Researcher: The target is a DUF1828 domain-containing protein from an unclassified member of the Spirulinaceae, and the stretch used may be only one domain of it. DUF marks a domain of unknown function.
Target sequence: MKRAELEALGRSLRRINPSLLRKPADVSTRIWYQGGEPYFDVFVDLKAGEIDWFQVTLRGRFLCWRRDGTGWQTGTTNELQTEVQVLYPASKTVTLDDTLDGQFVHCVQSLLATRADDPLLGRLAAFCTQAYLQVS
The binder is a nanobody of 112 residues.
Starting design: EVQLVESGGGLVQAGGSLRLSCVASGITVRNNLLAWYRQPPGNERDWVATIVGDSTRYADSVKGRFTVSRDNAKNTLYLQMNSLEPEDTATYYCWDALTDIWGQGTLVTVSS

Folding the sequences together gives this model.
Amino acid sequence: MKRAELEALGRSLRRINPSLLRKPADVSTRIWYQGGEPYFDVFVDLKAGEIDWFQVTLRGRFLCWRRDGTGWQTGTTNELQTEVQVLYPASKTVTLDDTLDGQFVHCVQSLLATRADDPLLGRLAAFCTQAYLQVS
Amino acid sequence: EVQLVESGGGLVQAGGSLRLSCVASGITVRNNLLAWYRQPPGNERDWVATIVGDSTRYADSVKGRFTVSRDNAKNTLYLQMNSLEPEDTATYYCWDALTDIWGQGTLVTVSS
């Protein structure tokens, strides 16, 4: 993916008003960034200010990380086959890759790094850098 | 104990230059996503520049005037500020994205 496209994707991310999120959970704070194209979303859960989970979906691919020991996962979403009308797109069904997709991790890291002007997106980019260094 | 310590701030006339330093300990500056922010008097903290790997990005207000760089041997992040304007007056902070640690800041005052 070219730098100009990565910058356009990053620039399209906007933080969604928290009042649009229904969160019965008192465990984590969930933040949603909606991208400027269909099926492009970033979710992050914070627990005591620490990243507990996050997920990026883009063009039918996904990347997530979990603190619970699961760690890094990449895969394919089924959102092109299922119409999903949710306040909360993180409920998508996914098919996991057998091994971590290093090219997609690098893509996500690069696009998030264009948004280091938002400290939370910058933190996510830094997390993705750790995964990318691990696979290279 | 991650620590970031900024230095190099001071008073400078408009059109002048300054180089800020941010010395890191407890983390390495190599390959980390690091950034400079600034907080003008009475305002919110604004993003200035980011470096990750060999890639750098700048706020529009500083492009062409400011350069972010690092020295891995000294574990130090730099901000070279040229063609300074009174609007650049602020406390400058460095930030490590992975740990979400901020430095204490260094004051830059640009007089007309």
Which part of the target does it sit on?

Modeller: Mostly a helical surface running from Gln109 to Leu133, with a loop at Ala116 to Asp118 and Arg3 close by. Much of it is small or greasy: Ala113, Ala116, Gly122, Ala125, Ala126, Phe127. Arg123 adds a positive charge. In the starting design, the binder's Leu98 packs against Ala126, Phe127 and Gln130, its Asp100 pairs with Arg123, and its Trp47 and Thr50 lie along the loop.

Both the structures and the outcomes are computed, not measured: a change in binding here means a change in how favourably a structure prediction model rates the interface. Numbering runs straight along each chain, not by an antibody scheme.

Researcher: The starting design is the first running best. Arg57, in CDR2, hydrogen-bonds to the backbone of the target's Thr114 and packs against that residue. What happens to binding in the Arg57His design?

Modeller: It likely goes up, so His57 is carried forward. The hydrogen bond disappears, but His57 rests on the target's Ala113 as well as Thr114. Nearby, the binder's Leu33 moves off Ala113 and onto Ala125 and Ala126, and its Trp47 gains Ala116. A compact ring probably suits these small side chains better than a long, charged one.

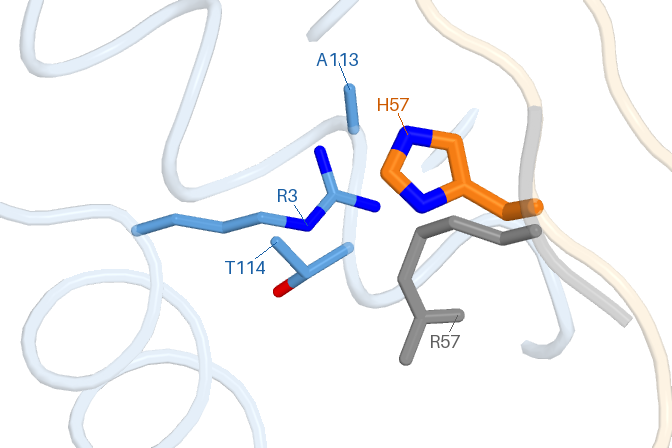
Close-up of Arg57His, old side chain gray and new one orange, with the target's Arg3, Ala113 and Thr114 in blue. Throughout, dashed lines are the polar contacts of just the one model drawn; some don't hold up in repeat predictions, and the text doesn't count them.

Researcher: Val52, also in CDR2, only grazes the target's Gln109, Ala113 and Thr129. Does the Val52Tyr design still hold onto the target as well as before?

Modeller: No, it is predicted to hold on far less well, and Val52 stays. The model can't settle on a binding arrangement, so there are no new contacts to read. Tyr is much larger than Val, and crowding is the likely problem.

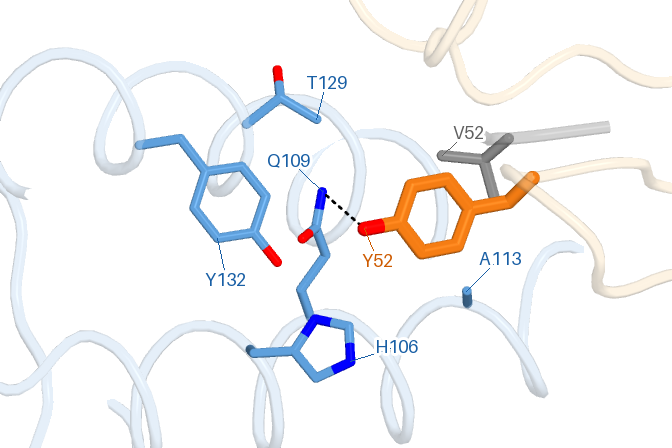
Close-up of Val52Tyr beside the target's Gln109, Ala113 and Thr129.

Researcher: I am working through a panel of designs, and the next one changes CDR3. Leu98 packs on the target's Ala126, Phe127 and Gln130, while its backbone hydrogen-bonds to Arg123. Does Leu98Trp make the binder stick better?

Modeller: No, it makes predicted binding much worse, and the running best keeps Leu98. The nanobody is no longer placed reliably on the site. Trp's double ring may simply be too big for the space Leu fills.

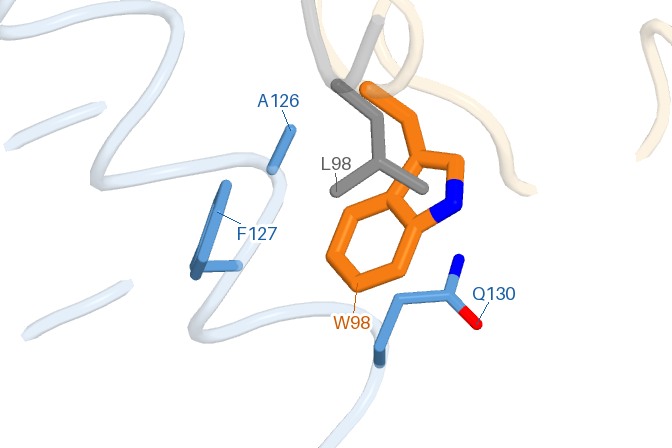
Close-up of Leu98Trp with the target's Ala126, Phe127 and Gln130.

Researcher: Asn31 in CDR1 packs against the target's Leu133. Tighter or looser binding after Asn31Ser?

Modeller: Looser, by a wide margin, in the prediction. Asn31 stays. No trustworthy interface comes out for Ser31. Ser is shorter and may not reach Leu133 as well, though losing one contact hardly accounts for so large a drop.

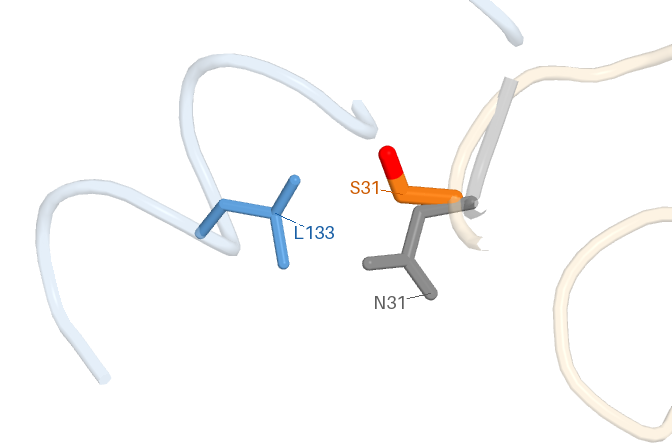
Close-up of Asn31Ser and the target's Leu133.

Researcher: The next design pairs two CDR1 mutations, Asn31Arg + Leu33Phe. Asn31 touches the target's Leu133, and Leu33 packs on Gly122, Ala125 and Ala126. Is it worth pursuing for binding?

Modeller: No, it is predicted to bind far worse, and neither mutation is kept. The binding mode is lost, so neither new residue has contacts to report. Both side chains are bulkier than the ones they replace, which may crowd the site, but the pair can't show which one does the harm.

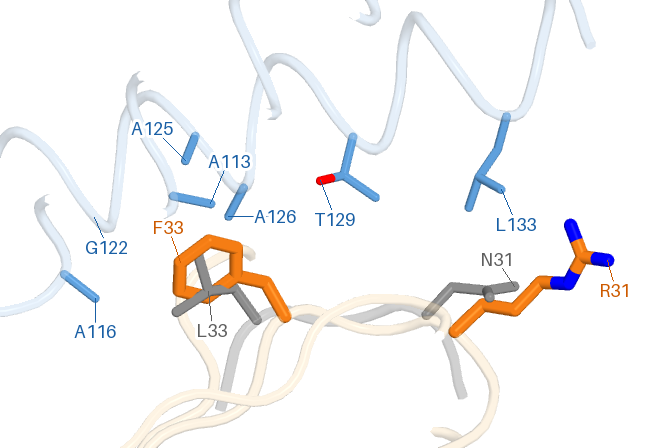
Close-up of Asn31Arg + Leu33Phe near the target's Gly122, Ala125, Ala126 and Leu133.

Researcher: Between those two sits Asn32, which makes only a glancing contact with the target's Gln130. What happens to binding with Asn32Phe?

Modeller: It likely goes down, and steeply, so Asn32 remains. The model offers no dependable placement for this design. Phe puts a large greasy ring where a polar side chain faced a polar Gln, which may be a poor match. The old contact was too slight to explain the size of the fall.

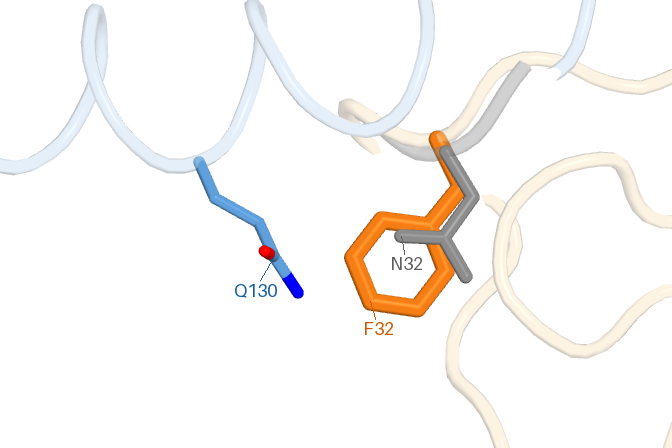
Close-up of Asn32Phe next to the target's Gln130.

Researcher: Now Asn32His + Val52Tyr. In the running best, Asn32 brushes the target's Gln130, and Val52 lightly touches Gln109, Ala113 and Thr129. Does this design hold on as well as before?

Modeller: No, the prediction is again much weaker, and both mutations are dropped. No clear interface survives. Tyr52 caused a similar collapse by itself, so its bulk is the likelier culprit. His32 can't be judged from this design.

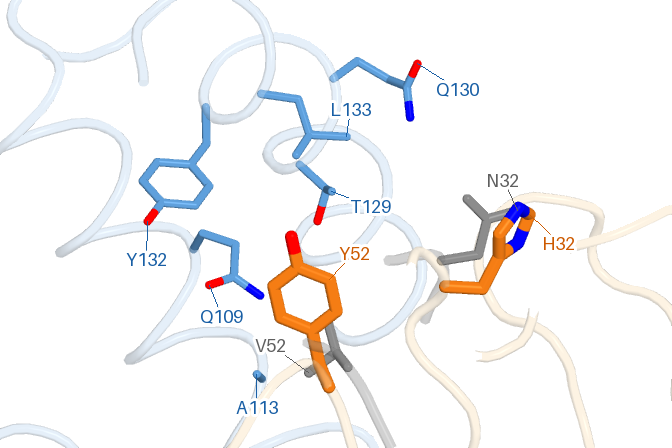
Close-up of Asn32His + Val52Tyr with the target's Gln109, Ala113, Thr129 and Gln130.

Researcher: Another from the panel: Thr50, in CDR2, packs on the target's Ala116. Does Thr50Pro make the binder stick better?

Modeller: No, predicted binding becomes far worse, and Thr50 is retained. The model loses track of how the two proteins fit together. Pro is rigid and can't offer a backbone NH for hydrogen bonding, so it may disturb the local fold of the nanobody itself.

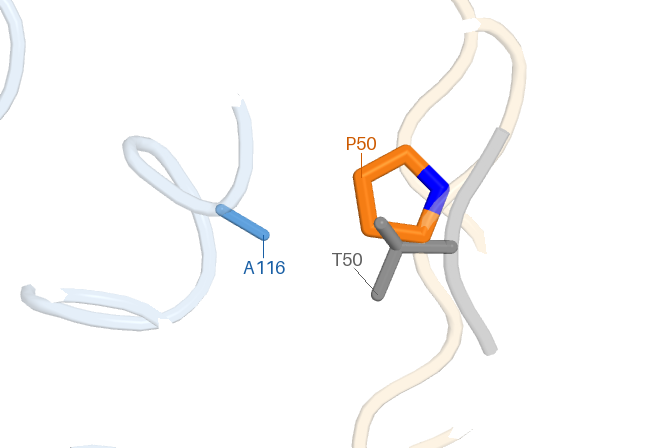
Close-up of Thr50Pro and the target's Ala116.

Researcher: Back to CDR3 with Leu98Val + Thr99Val. Leu98 packs on the target's Ala126, Phe127 and Gln130 and bonds to Arg123 through its backbone; Thr99 grazes Arg123. Tighter or looser?

Modeller: Looser, and heavily so, by prediction. The running best is unchanged. The contacts can't be read with any confidence. Val is shorter than Leu and may fill the greasy patch less well, but with both residues changed, the blame can't be assigned.

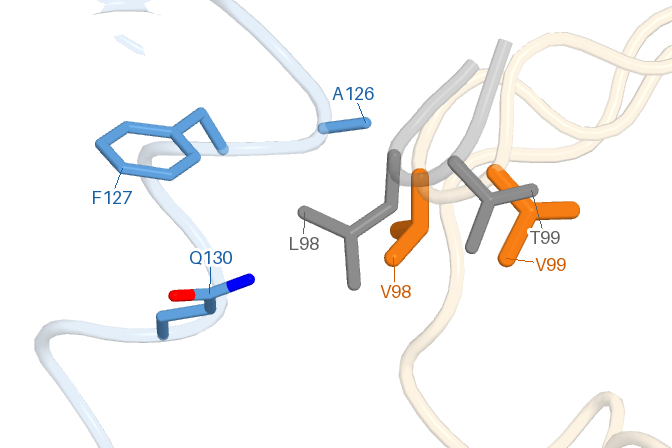
Close-up of Leu98Val + Thr99Val with the target's Ala126, Phe127 and Gln130.

Researcher: Asn31 still packs on the target's Leu133. Is the Asn31Asp design worth pursuing?

Modeller: Yes, it is predicted to bind better, and Asp31 joins His57 in the running best. Asp31 packs on the same Leu133. It is almost the same size as Asn but negatively charged, so the charge may help. The contacts themselves don't show how.

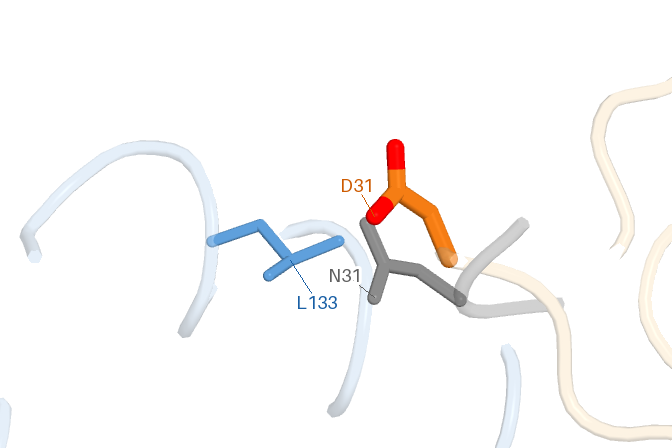
Close-up of Asn31Asp against the target's Leu133.

Researcher: His57 now packs on the target's Ala113 and Thr114. What happens to binding if it becomes Ser, as His57Ser?

Modeller: It likely goes down sharply, so His57 stays. The predicted complex loses its definition, leaving nothing reliable to compare. Ser is small and has no ring, so it probably can't cover those two residues as His does.

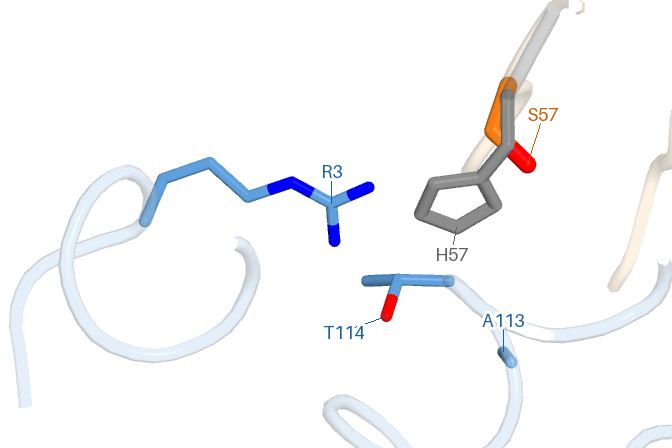
Close-up of His57Ser near the target's Arg3, Ala113 and Thr114.

Researcher: The next design is Asn32His + Thr99Ser. Asn32 barely reaches the target's Gln130, and Thr99 has no lasting contact in the running best. Does the nanobody still hold on as well as before?

Modeller: Yes, and even better, according to the prediction, so both mutations are carried forward. His32 still only brushes Gln130, and Ser99 lightly meets Arg123. Such faint contacts don't explain the gain, and nothing here separates one mutation's share from the other's.

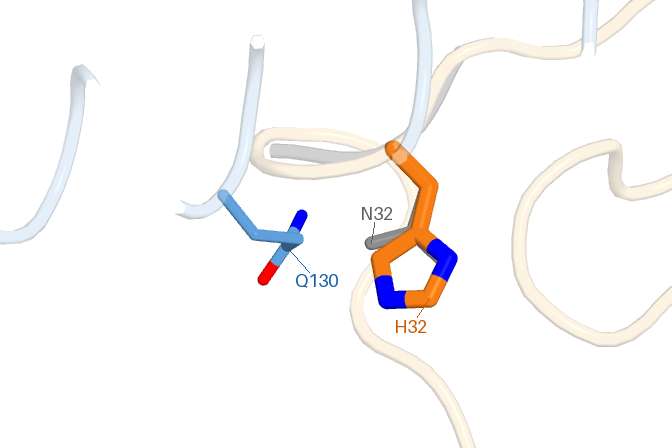
Close-up of Asn32His beside the target's Gln130.

Researcher: From the panel again, Leu98Ile. Leu98 is still packed on the target's Ala126, Phe127 and Gln130, with its backbone bonded to Arg123. Does Ile make the binder stick better?

Modeller: No, it makes predicted binding far worse, and Leu98 is kept. The model finds no convincing fit. Ile has the same atoms as Leu but branches closer to the backbone, so shape, rather than greasiness, is the probable issue.

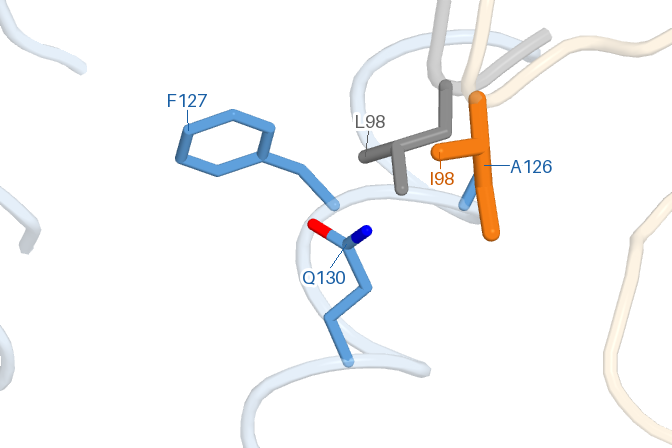
Close-up of Leu98Ile with the target's Ala126, Phe127 and Gln130.

Researcher: Gly53, in CDR2, has no side chain to offer and no steady contact with the target. Tighter or looser after Gly53Leu?

Modeller: Tighter, by prediction, and Leu53 enters the running best. It packs on the target's Thr129, Tyr132 and Leu133. The likely reason is simple: a greasy side chain now covers a partly greasy patch that Gly left bare.

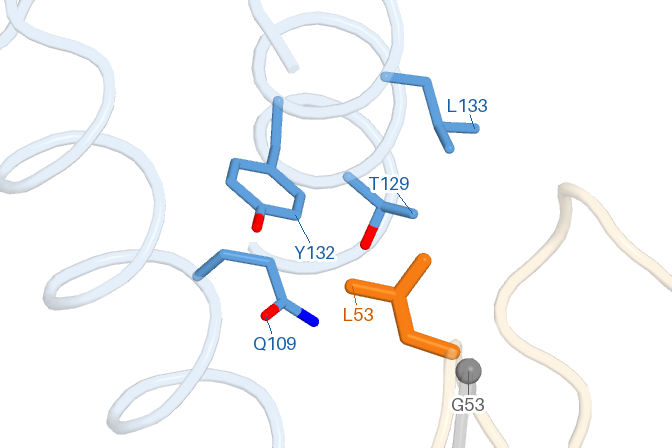
Close-up of Gly53Leu with the target's Thr129, Tyr132 and Leu133.

Researcher: Thr50 continues to pack on the target's Ala116. Is Thr50Leu worth pursuing for binding?

Modeller: No, it is predicted to bind worse, though the interface is still recognisable. Thr50 stays. Leu50 packs on Ala116 just as Thr50 does, so the contact doesn't explain the loss. Leu's extra bulk may fit less comfortably there.

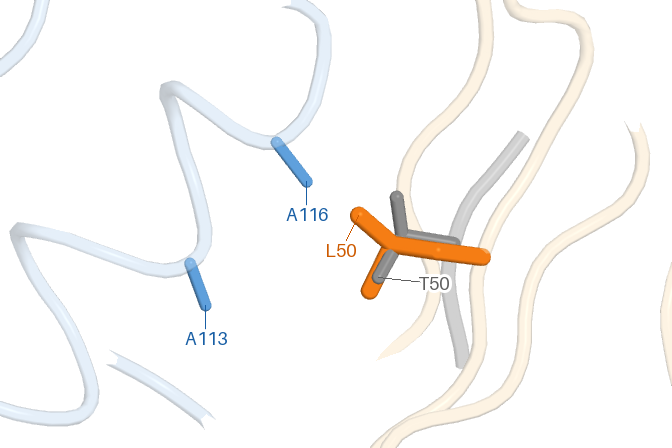
Close-up of Thr50Leu and the target's Ala113 and Ala116.

Researcher: Leu33 in CDR1 packs on the target's Ala125 and Ala126. What happens to binding in the Leu33Tyr design?

Modeller: It likely stays put, so the running best keeps Leu33. Tyr33 reaches further, adding the target's Ala113 and Gly122, and the binder's Ala97 now packs on Arg123. In exchange, Tyr37 loses its hydrogen bond to the backbone of Ala116, His57 loses Thr114, and Trp95 loses Gly122. The gains and losses probably offset each other.

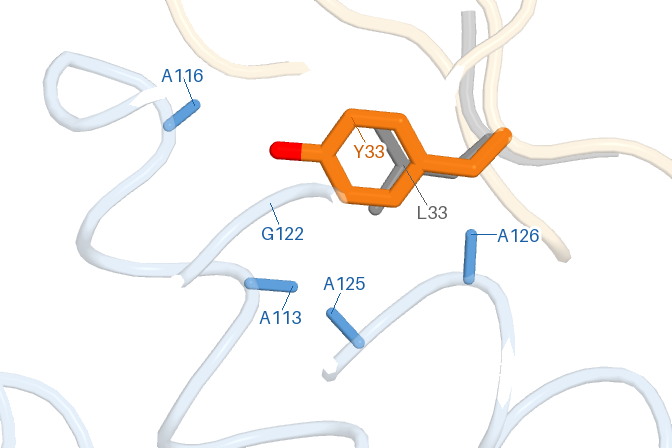
Close-up of Leu33Tyr with the target's Ala113, Gly122, Ala125 and Ala126.

Researcher: Next is Leu98Tyr, at the residue that packs on the target's Ala126, Phe127 and Gln130 and bonds to Arg123 through its backbone. Does it hold on as well as before?

Modeller: Yes, just as well, in the prediction, but with no gain to carry forward. Tyr98 repeats every one of those contacts, including the backbone bond. A single aromatic ring seems able to stand in for Leu against this mostly greasy patch.

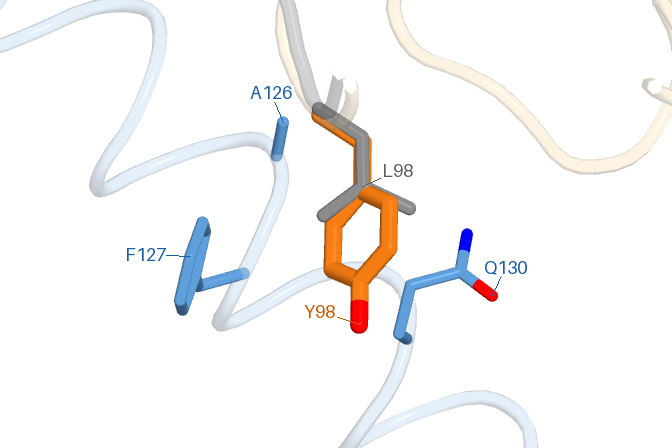
Close-up of Leu98Tyr with the target's Ala126, Phe127 and Gln130.

Researcher: One from the panel with two CDR3 mutations: Leu98Ile + Ser99Leu. Leu98 has the contacts just described, and Ser99 lightly touches the target's Arg123. Does the pair improve binding?

Modeller: No, it makes predicted binding worse, and neither mutation is kept. Ile98 retains Leu98's contacts, Leu99 still only skims Arg123, and the binder's Ala97 and Asp100 even gain contacts with Arg123, Asp100 through a salt bridge. The contact list therefore doesn't explain the loss. Ile98 is a suspect, having done badly alone, but the pair doesn't prove it.

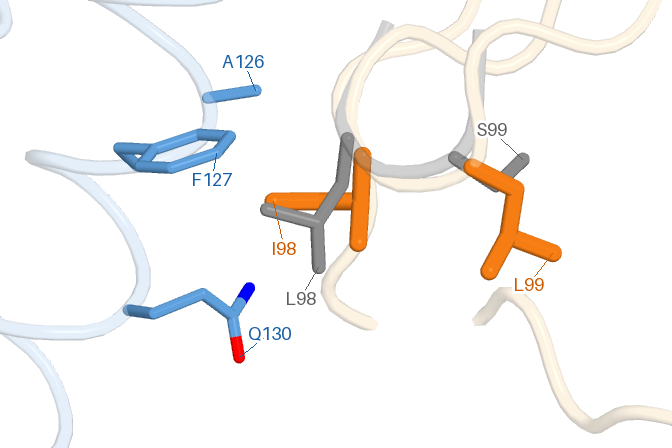
Close-up of Leu98Ile + Ser99Leu with the target's Ala126, Phe127 and Gln130.

Researcher: Which design stands as the overall best?

Modeller: The one carrying Asn31Asp + Asn32His + Gly53Leu + Arg57His + Thr99Ser. It is predicted to bind far better than the starting design, with a confidently modelled interface.
Final design: EVQLVESGGGLVQAGGSLRLSCVASGITVRDHLLAWYRQPPGNERDWVATIVLDSTHYADSVKGRFTVSRDNAKNTLYLQMNSLEPEDTATYYCWDALSDIWGQGTLVTVSS

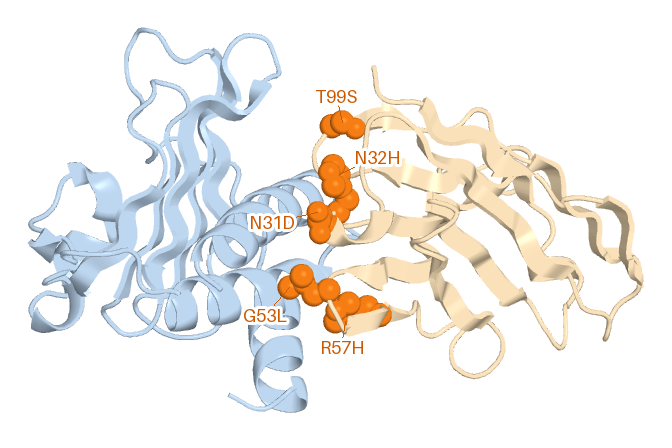
The whole final complex, target pale blue and binder pale orange, with the side chains that differ from the start as orange spheres.

Researcher: So what does this target want from a binder?

Modeller: The predictions favor a close fit to a surface of small and greasy residues. At 98, a Leu or Tyr suits Ala126, Phe127 and Gln130; avoid Trp and Ile, and be wary of Val, which was tried only alongside another mutation. At 33, Leu and Tyr serve equally well over the alanines, while Phe remains unsettled because it came with Arg31.

In CDR2, position 57 wants the ring of His over Ala113 and Thr114, rather than Arg or Ser. Position 53 rewards a greasy Leu against Thr129, Tyr132 and Leu133. Keep Val at 52, where Tyr looks too large, and Thr at 50, where both Pro and Leu do worse.

At 31, facing Leu133, Asp is favored over Asn, and Ser should be avoided. At 32, avoid Phe; His32 and Ser99 look good together, but their separate worth is unknown.

The binder's Tyr37, Trp47, Trp95 and Asp100 are never varied. Their contacts, with Ala116 and Asp117 for the first two and around Arg123 for the others, make them sensible to keep, but that is a reading of the modelled interface, not a tested lesson.